# A nanobody against the endonuclease VapC

The target is the tRNA(fMet)-specific endonuclease VapC from the Bacteroidota/Chlorobiota group, possibly one domain of it, and the binder is a nanobody.

Target sequence: MNRSLIDTDILSYFFKGIPSVGSGFQKYLKEYNQIEISIISVYEIRSGLFAKGALKQLAEFERFLLGCNVIPLSDQSVQISAEIYGKLKKEGQRLDDIDLLVAGIALENGFSLVTNNLKHFSRIPGLSVENWNS

Starting nanobody: DVQLVESGGGSVQAGGSLRLSCAASGRTFIIFWMAWFRQAPGKEREFVVAIFLATGSPSYADSVKGRFTISVDNAKDTVYLQMNSLKPEDTAVYYCAAMAIDVERKRFYMYWGLGTQVTVSS

Structure prediction before any mutation:
């Protein structure tokens, strides 16, 4: 397995107890004992849980964060994301801003991205993508 | 380190029941998640069930839904697996696993028990 940034949807599947995702985390932690997630995914999960009033799930997520290395959005990540935006737009393609920022973080840090959204992220040159929700 | 001790394995006839337990002890890492995996001879270890200790929220593999029930005693860091309507296909070594958080180092660790044998005869 490659050193990876874990995307929002995979984190959500983990907390929903999707077995293949649980097995993916088990295999990943056997090789690496650090979980990297982006500050963008922290925002997306927190905002979704606040919108639902899911206080138990929020508390569970906050405990999980105690062990995570949360990767910030840096100037270099923003630069990478902006360059990808420009390339895709010239090709008549669009990606959501959130996805572009997550990709920029992964590329800056040399991480593969673990996501269920292969269709969106496979268009980004230089980004290795894995899906644990098989 | 966290130590996991399984108990409750044994032999039973098809249709019978067994109750497994897994007690966690040792260092004061936060145990975030506990699970049961199983491994039949010549097969890969497969996920059976997991539970998040803070919420008591369980998840089950499709092959055991409706037959197996996991529960937790947070005061003892112990999980129980009630296995009903057992089939010969459930024969395996059952392993307890725990995912623990070292808050100071910001790390996750997986701990495994030694396993307990479950044998279901036709």
């Amino acid at each position: 397995m490659n050193r990876s940034l874990i995307d929002t949807d995979i984190l959500s599947y983990f907390f929903k107890g999707i077995p293949s995702v649980g097995s993916g985390f088990q295999k990943y932690l056997k090789e690496y004992n650090q979980i990297e997630i982006s500050i963008i995914s922290v925002y997306e999960i927190r905002s979704g849980l606040f919108a639902k009033g899911a206080l138990k799930q929020l508390a569970e997520f906050e405990r999980f964060l105690l062990g995570c290395n949360v990767i910030p959005l840096s100037d270099q990540s923003v630069q990478i994301s902006a360059e990808i935006y420009g390339k895709l737009k010239k090709e008549g393609q669009r990606l959501d801003d959130i996805d572009l920022l997550v990709a920029g973080i992964a590329l800056e840090n040399g991480f593969s991205l673990v996501t269920n959204n292969l269709k969106h992220f496979s268009r980004i040159p230089g980004l290795s993508v894995e899906n644990w929700n098989s | 380190d966290v130590q996991l001790v399984e108990s409750g394995g044994g032999s039973v006839q098809a249709g019978g029941s067994l109750r497994l337990s897994c007690a966690a002890s040792g260092r004061t890492f936060i145990i975030f998640w506990m699970a049961w995996f199983r491994q039949a001879p010549g097969k890969e270890r497969e996920f059976v069930v997991a539970i998040f200790l803070a919420t008591g929220s369980p998840s089950y593999a499709d092959s055991v839904k409706g037959r197996f029930t996991i529960s937790v005693d947070n005061a003892k860091d112990t999980v129980y697996l009630q296995m009903n309507s057992l089939k010969p296909e459930d024969t395996a070594v059952y392993y307890c696993a725990a995912m623990a958080i070292d808050v100071e180092r910001k790390r996750f660790y997986m701990y495994w028990g030694l396993g307990t044998q479950v044998t279901v005869s036709s």

Residues are numbered sequentially along each chain, not by an antibody scheme. Every structure and every change in binding here comes from calculation, not experiment.

The starting design lies across a mostly helical surface. Its CDR1 residues Phe32 and Trp33 meet target Phe14, while CDR2 reaches target Phe15, Gly17, Lys56 and Glu60. In CDR3, Phe108 rests among target Leu29, Ile35, Phe64, Gly67 and Cys68, and its backbone hydrogen-bonds to that of target Asn33. Each round makes one or two swaps in the running best.

## CDR2 and the surface around target Glu60

Round 1 swaps Phe52Gly in CDR2, which is predicted to be harmless. The ring lay against target Phe14, Phe15 and Glu60, whereas glycine only grazes Glu60. Binder Met110 also loses target Gln26. The contacts do not explain why losing so much costs so little. The starting design remains the running best.

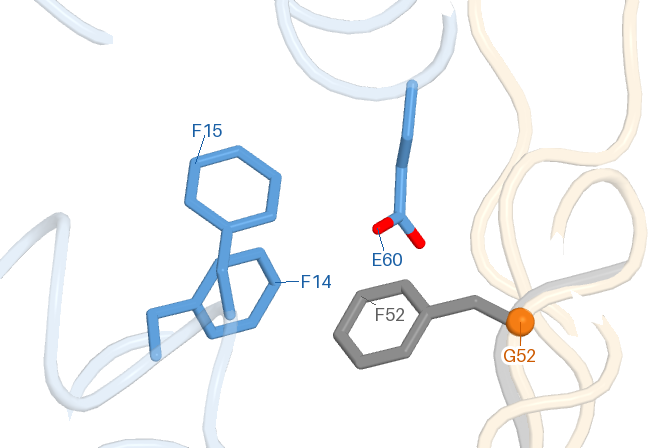
Phe52Gly beside target Phe14, Phe15 and Glu60, with the old side chain gray, the new residue orange and the target's residues blue. In every panel, a dashed line is a polar contact in that particular model; the text follows the consensus of the predictions, so the two can differ.

Round 2 tries Ala54Glu in CDR2, and computed binding goes up. Alanine hardly reached target Arg63. Glutamate forms a salt bridge with it and lies against target Ala59 and Glu60. The pairing of opposite charges probably supplies the gain, despite the acidic Glu60 nearby. Glu54 joins the running best.

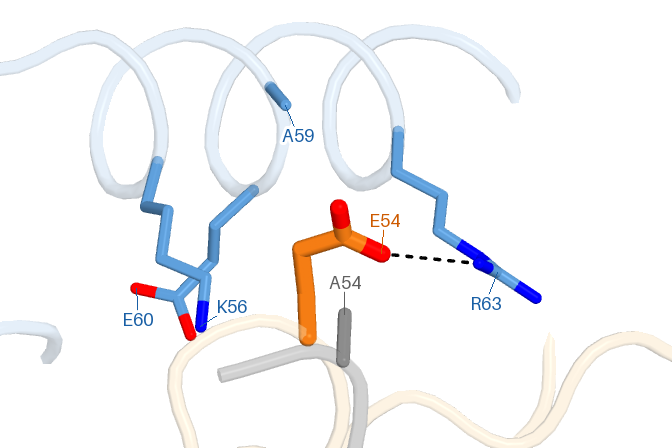
Ala54Glu with target Lys56, Ala59, Glu60 and Arg63.

Round 3 combines Phe52Leu and Ser59Gly, both in CDR2, and the pair is favored by the calculation. Leucine keeps the ring's partners, target Phe14, Phe15 and Glu60. Glycine gives up serine's hydrogen bond to the backbone of target Gly17 and now only brushes that residue. Binder Thr55 gains a backbone hydrogen bond to target Glu60, while binder Glu54 leaves target Ala59. Smaller residues may let the loop settle better, but neither swap can take the credit alone. Both are carried forward.

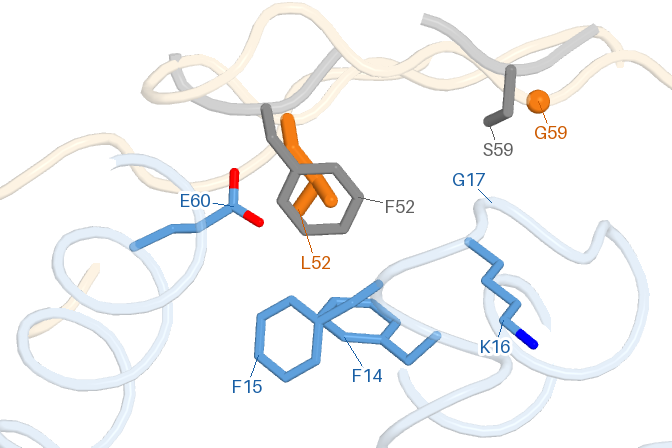
Phe52Leu and Ser59Gly with target Phe14, Phe15, Lys16, Gly17 and Glu60.

Round 4 reverses a charge with Glu54Arg, which is predicted to be harmful. The salt bridge is replaced by a positive side chain right beside target Arg63. Binder Thr55 also loses target Gln57 and its backbone hydrogen bond to target Glu60. Repulsion is the likely cause, which fits the advantage of glutamate over alanine. Glu54 stays.

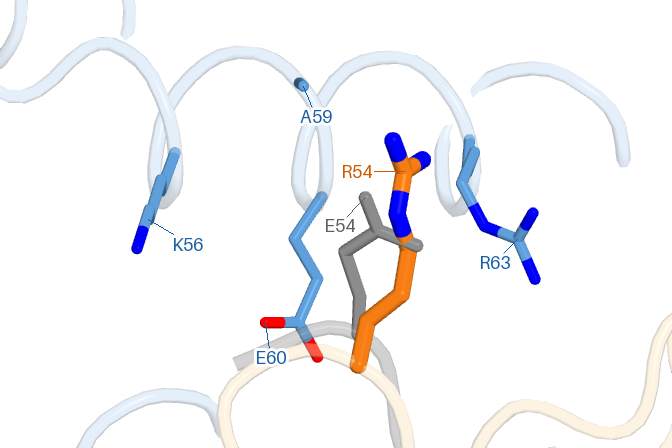
Glu54Arg with target Lys56, Ala59, Glu60 and Arg63.

## Around target residues Phe14 to Gly17

Round 5 pairs Gly59His in CDR2 with Met110Phe in CDR3, and computed binding goes down sharply. Histidine hydrogen-bonds to the backbone of target Phe15 and Lys16 and presses against Lys16 and Gly17. Phenylalanine keeps methionine's contact with target Gln26 but loses Leu29. Binder Trp33 and Leu52 both leave target Phe14, and framework Phe37 leaves target Gln26. The new hydrogen bonds apparently cannot make up for the lost packing, though either swap could be responsible. Neither is kept.

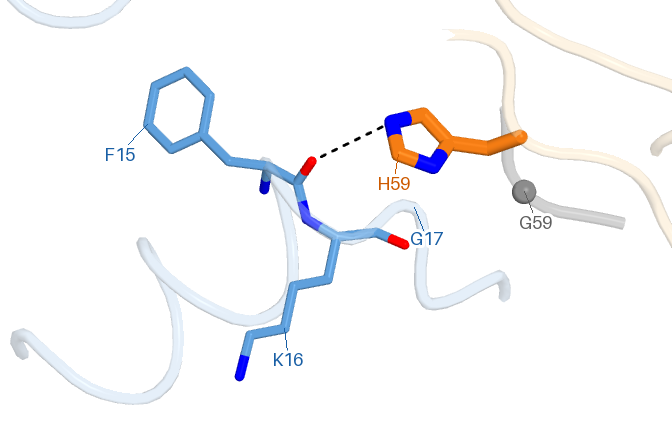
Gly59His with target Phe15, Lys16 and Gly17.

In round 6, Leu52Phe in CDR2 and Lys106Arg in CDR3 are together predicted to be tolerated. Phenylalanine meets the same target residues as leucine, although binder Thr55 loses its backbone hydrogen bond to target Glu60. Arginine, like lysine, only skims target Gln34 and Leu66 to Cys68, adding a faint touch on Asn33. Both swaps preserve the local chemistry, which may be why little changes. The running best stands.

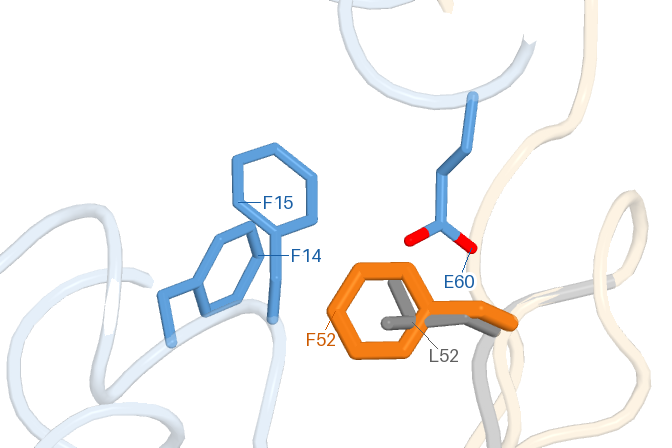
Leu52Phe with target Phe14, Phe15 and Glu60.

Round 7 makes Trp33Phe in CDR1, and the variant is expected to be a weaker binder. Tryptophan spans target Phe14 and Gly22, but the smaller ring reaches only Phe14. Binder Leu52 loses target Phe14 too. A glycine leaves a shallow hollow on a helix, and the broad indole seems better suited to covering it. Trp33 is retained.

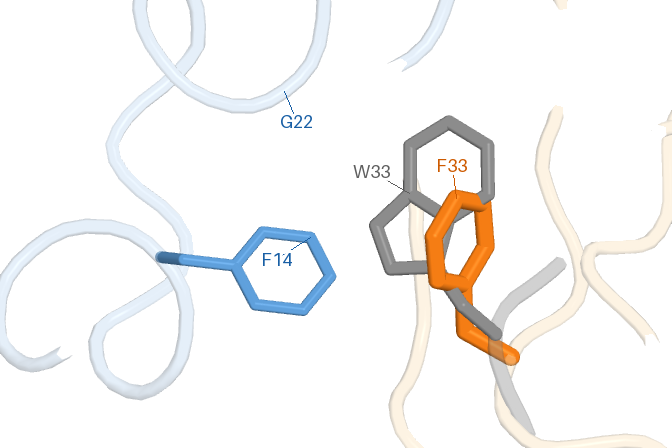
Trp33Phe with target Phe14 and Gly22.

Round 8 introduces Ser57Thr in CDR2, which is predicted to be advantageous. Serine made only glancing contact with target Phe15, whereas threonine rests against target Lys16. The added methyl group plausibly provides a little more packing surface without sacrificing the hydroxyl. Thr57 enters the running best.

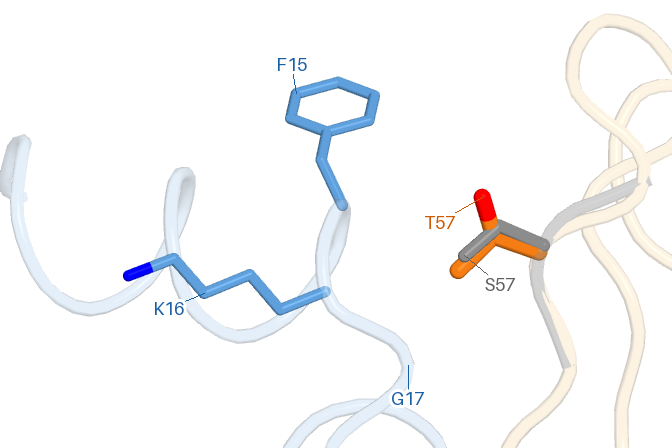
Ser57Thr with target Phe15, Lys16 and Gly17.

## CDR1 and the helix bearing target Arg63

Round 9 brings Phe32Met in CDR1 and Ile101Val in CDR3, and computed binding holds about level. Phenylalanine bridged target Phe14 and Phe64. Methionine keeps Phe64 and trades Phe14 for Glu60 and Arg63. Binder residue 101 shifts from target Phe64 to Leu66. Both side chains remain hydrophobic, and the contacts gained may offset those lost. Neither swap is adopted.

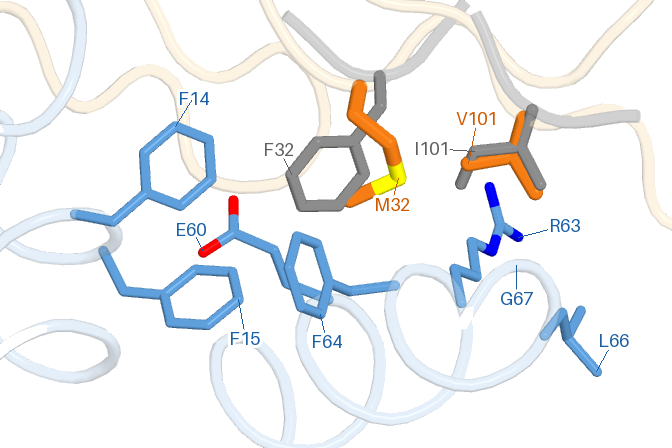
Phe32Met and Ile101Val with target Phe14, Phe15, Glu60, Arg63, Phe64, Leu66 and Gly67.

Round 10 couples Leu52Phe in CDR2 with Arg107Gln in CDR3, a combination predicted to be harmless. Residue 52 again keeps its partners. Glutamine stays against target Asn33 without arginine's hydrogen bond. Elsewhere, binder Ile30 gains target Arg63, binder Trp33 loses target Gly22, and binder Thr55 loses its backbone bond to target Glu60. The Arg107 hydrogen bond therefore looks dispensable, at least in this pairing. The running best is unchanged.

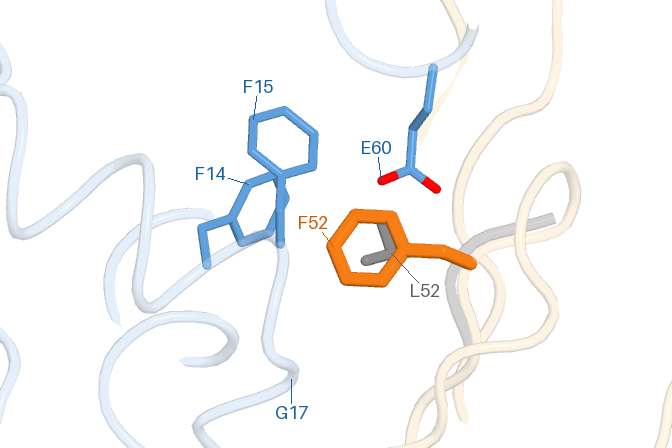
Leu52Phe with target Phe14, Phe15, Gly17 and Glu60.

In round 11, Ile30Leu in CDR1 is neither favored nor disfavored by the calculation. Isoleucine sat just within reach of target Arg63 and Leu66. Leucine settles against Arg63, while binder Tyr109 loses target Asn33. Extra contact with a flexible arginine may simply be worth little. Ile30 stays.

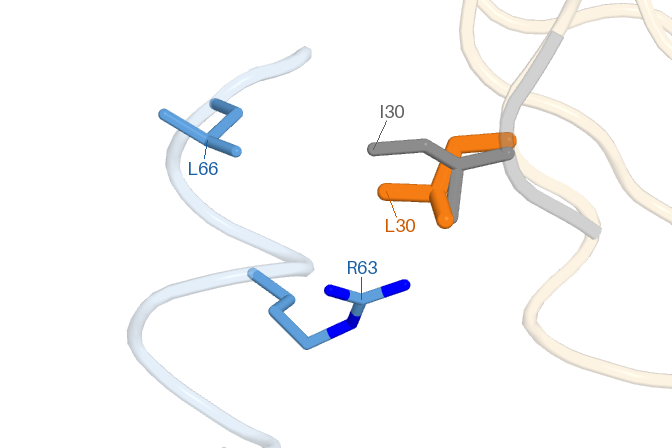
Ile30Leu with target Arg63 and Leu66.

Round 12 swaps Phe32Trp in CDR1, which is predicted to be severely damaging. Tryptophan keeps target Phe14 and Phe64 and adds Phe15, but binder Leu52 loses target Phe14. The larger ring probably crowds a space that phenylalanine or methionine can fit. Lost packing by Leu52 is unlikely to be the whole cause, since glycine was tolerated at that position. The swap is dropped.

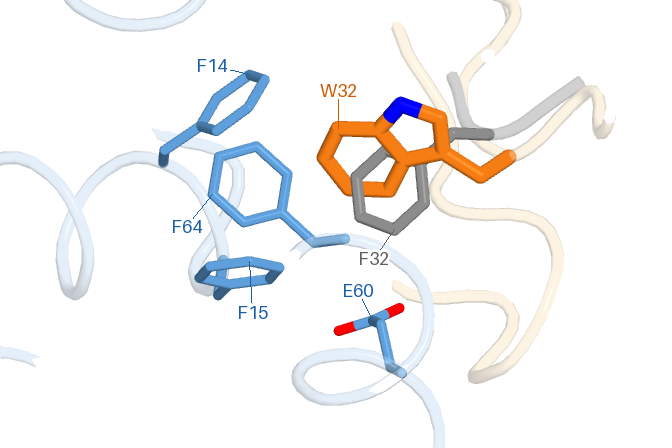
Phe32Trp with target Phe14, Phe15, Glu60 and Phe64.

## The target loops at Gly17 and Asn33

Round 13 makes Gly59Asp in CDR2 and Arg107His in CDR3, and the result is expected to be a much weaker binder. Aspartate presses against target Gly17 and Pro19, which glycine only skirted, and binder Thr57 loses target Lys16. Histidine stays beside target Asn33 without the hydrogen bond. Glutamine lost that bond at no apparent cost, so suspicion falls on the aspartate, a charge with no evident partner. The two effects are not separated, and both swaps are discarded.

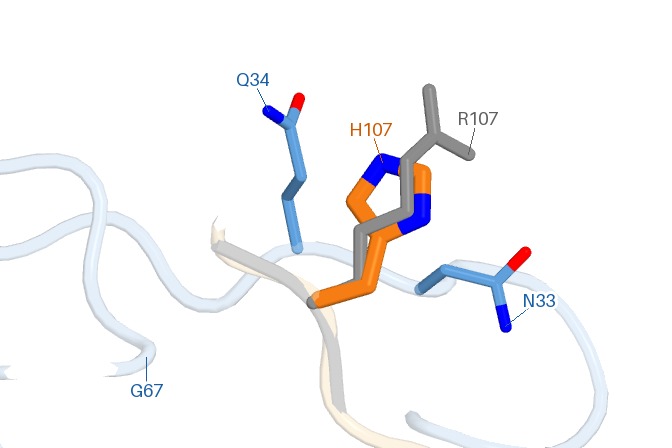
Arg107His with target Asn33, Gln34 and Gly67.

Round 14 tests Gly59Leu alone, and it is disfavored by the calculation. Leucine lies against target Phe15 and Gly17, while binder Leu52 loses target Phe14 and Phe15 and binder Trp33 loses target Gly22. New contacts appear, including a salt bridge from framework Glu44 to target Lys27, but do not compensate. Bulk at position 59 seems to shift the binder off its seat, consistent with the histidine and aspartate variants. Gly59 remains.

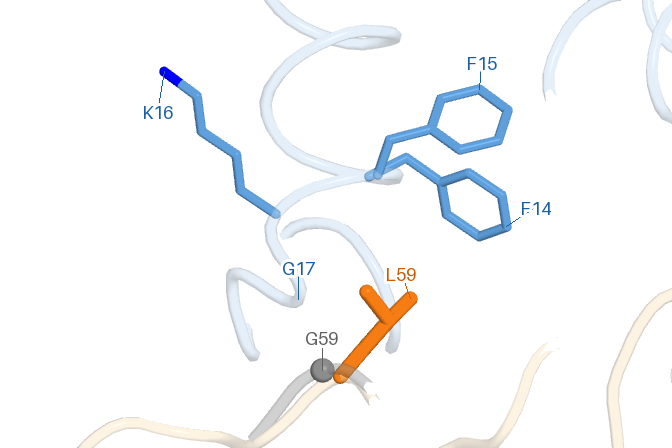
Gly59Leu with target Phe14, Phe15, Lys16 and Gly17, the old binder overlaid on the new pose.

## The rim near target Leu66

Round 15 trims CDR3 with Val103Ala, which is predicted to be tolerated. Alanine largely gives up valine's contact with target Leu66, but binder Ile101 moves against that leucine, perhaps covering the loss. The running best keeps Val103.

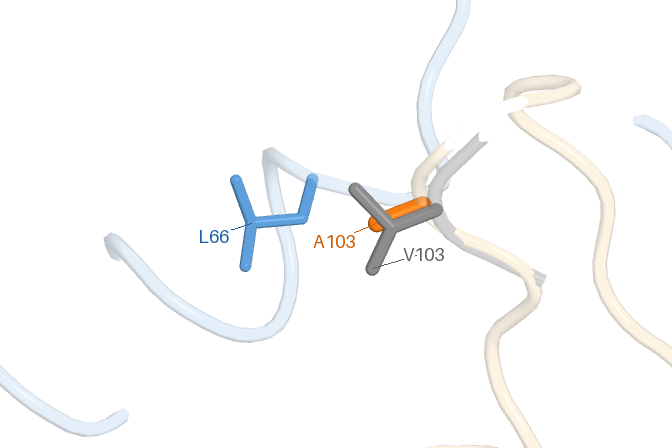
Val103Ala with target Leu66.

Round 16 tries Ile30Trp in CDR1, and computed binding is essentially unchanged. Tryptophan leans on target Arg63, as leucine did. Binder Leu52 loses target Glu60, as does the backbone bond from binder Thr55, and binder Tyr109 loses target Asn33. Position 30 appears to have room for a large side chain but little to gain from one. The swap is not kept.

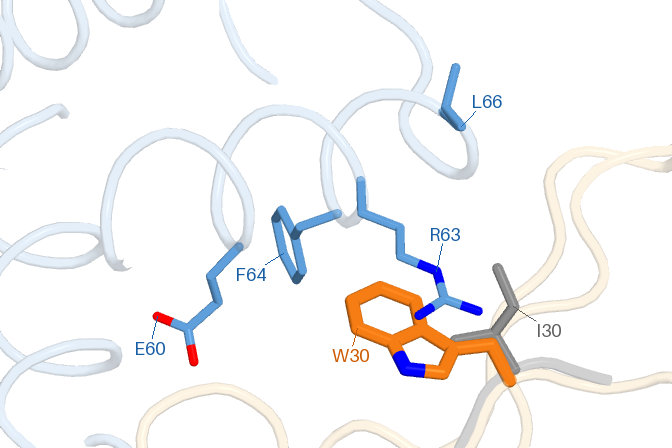
Ile30Trp with target Glu60, Arg63, Phe64 and Leu66.

## The whole interface

The overall best is the design from round 8, carrying Phe52Leu, Ala54Glu, Ser57Thr and Ser59Gly, all in CDR2. It is expected to be a much stronger binder than the start, and its interface is modelled with confidence.

Final nanobody: DVQLVESGGGSVQAGGSLRLSCAASGRTFIIFWMAWFRQAPGKEREFVVAILLETGTPGYADSVKGRFTISVDNAKDTVYLQMNSLKPEDTAVYYCAAMAIDVERKRFYMYWGLGTQVTVSS

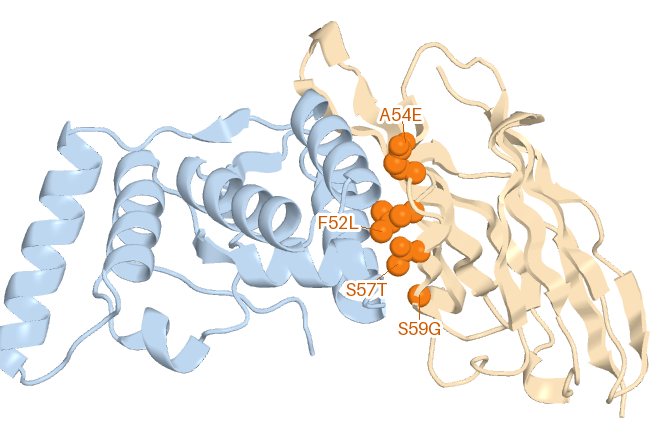
The final complex, with the target pale blue, the binder pale orange and side chains that differ from the start as orange spheres.

The predictions favor a closely fitted hydrophobic cover over target Phe14, Phe15 and Phe64. That means tryptophan at binder position 33 and phenylalanine at 32, where methionine is tolerated alongside Val101. Binder Met99, Phe108 and Met110 extend the cover to target Leu29, though none was swapped alone. In CDR2, the predictions favor glutamate at 54 facing target Arg63, threonine at 57 against target Lys16, and glycine at 59, which arrived together with Leu52.

Binder positions 30, 52 and 103 look permissive, as do 101, 106 and 107 for the similar side chains tolerated in pairs. The calculations argue against a positive charge at 54, tryptophan at 32, a smaller ring at 33 and a bulky side chain at 59, even when the swap adds contacts of its own.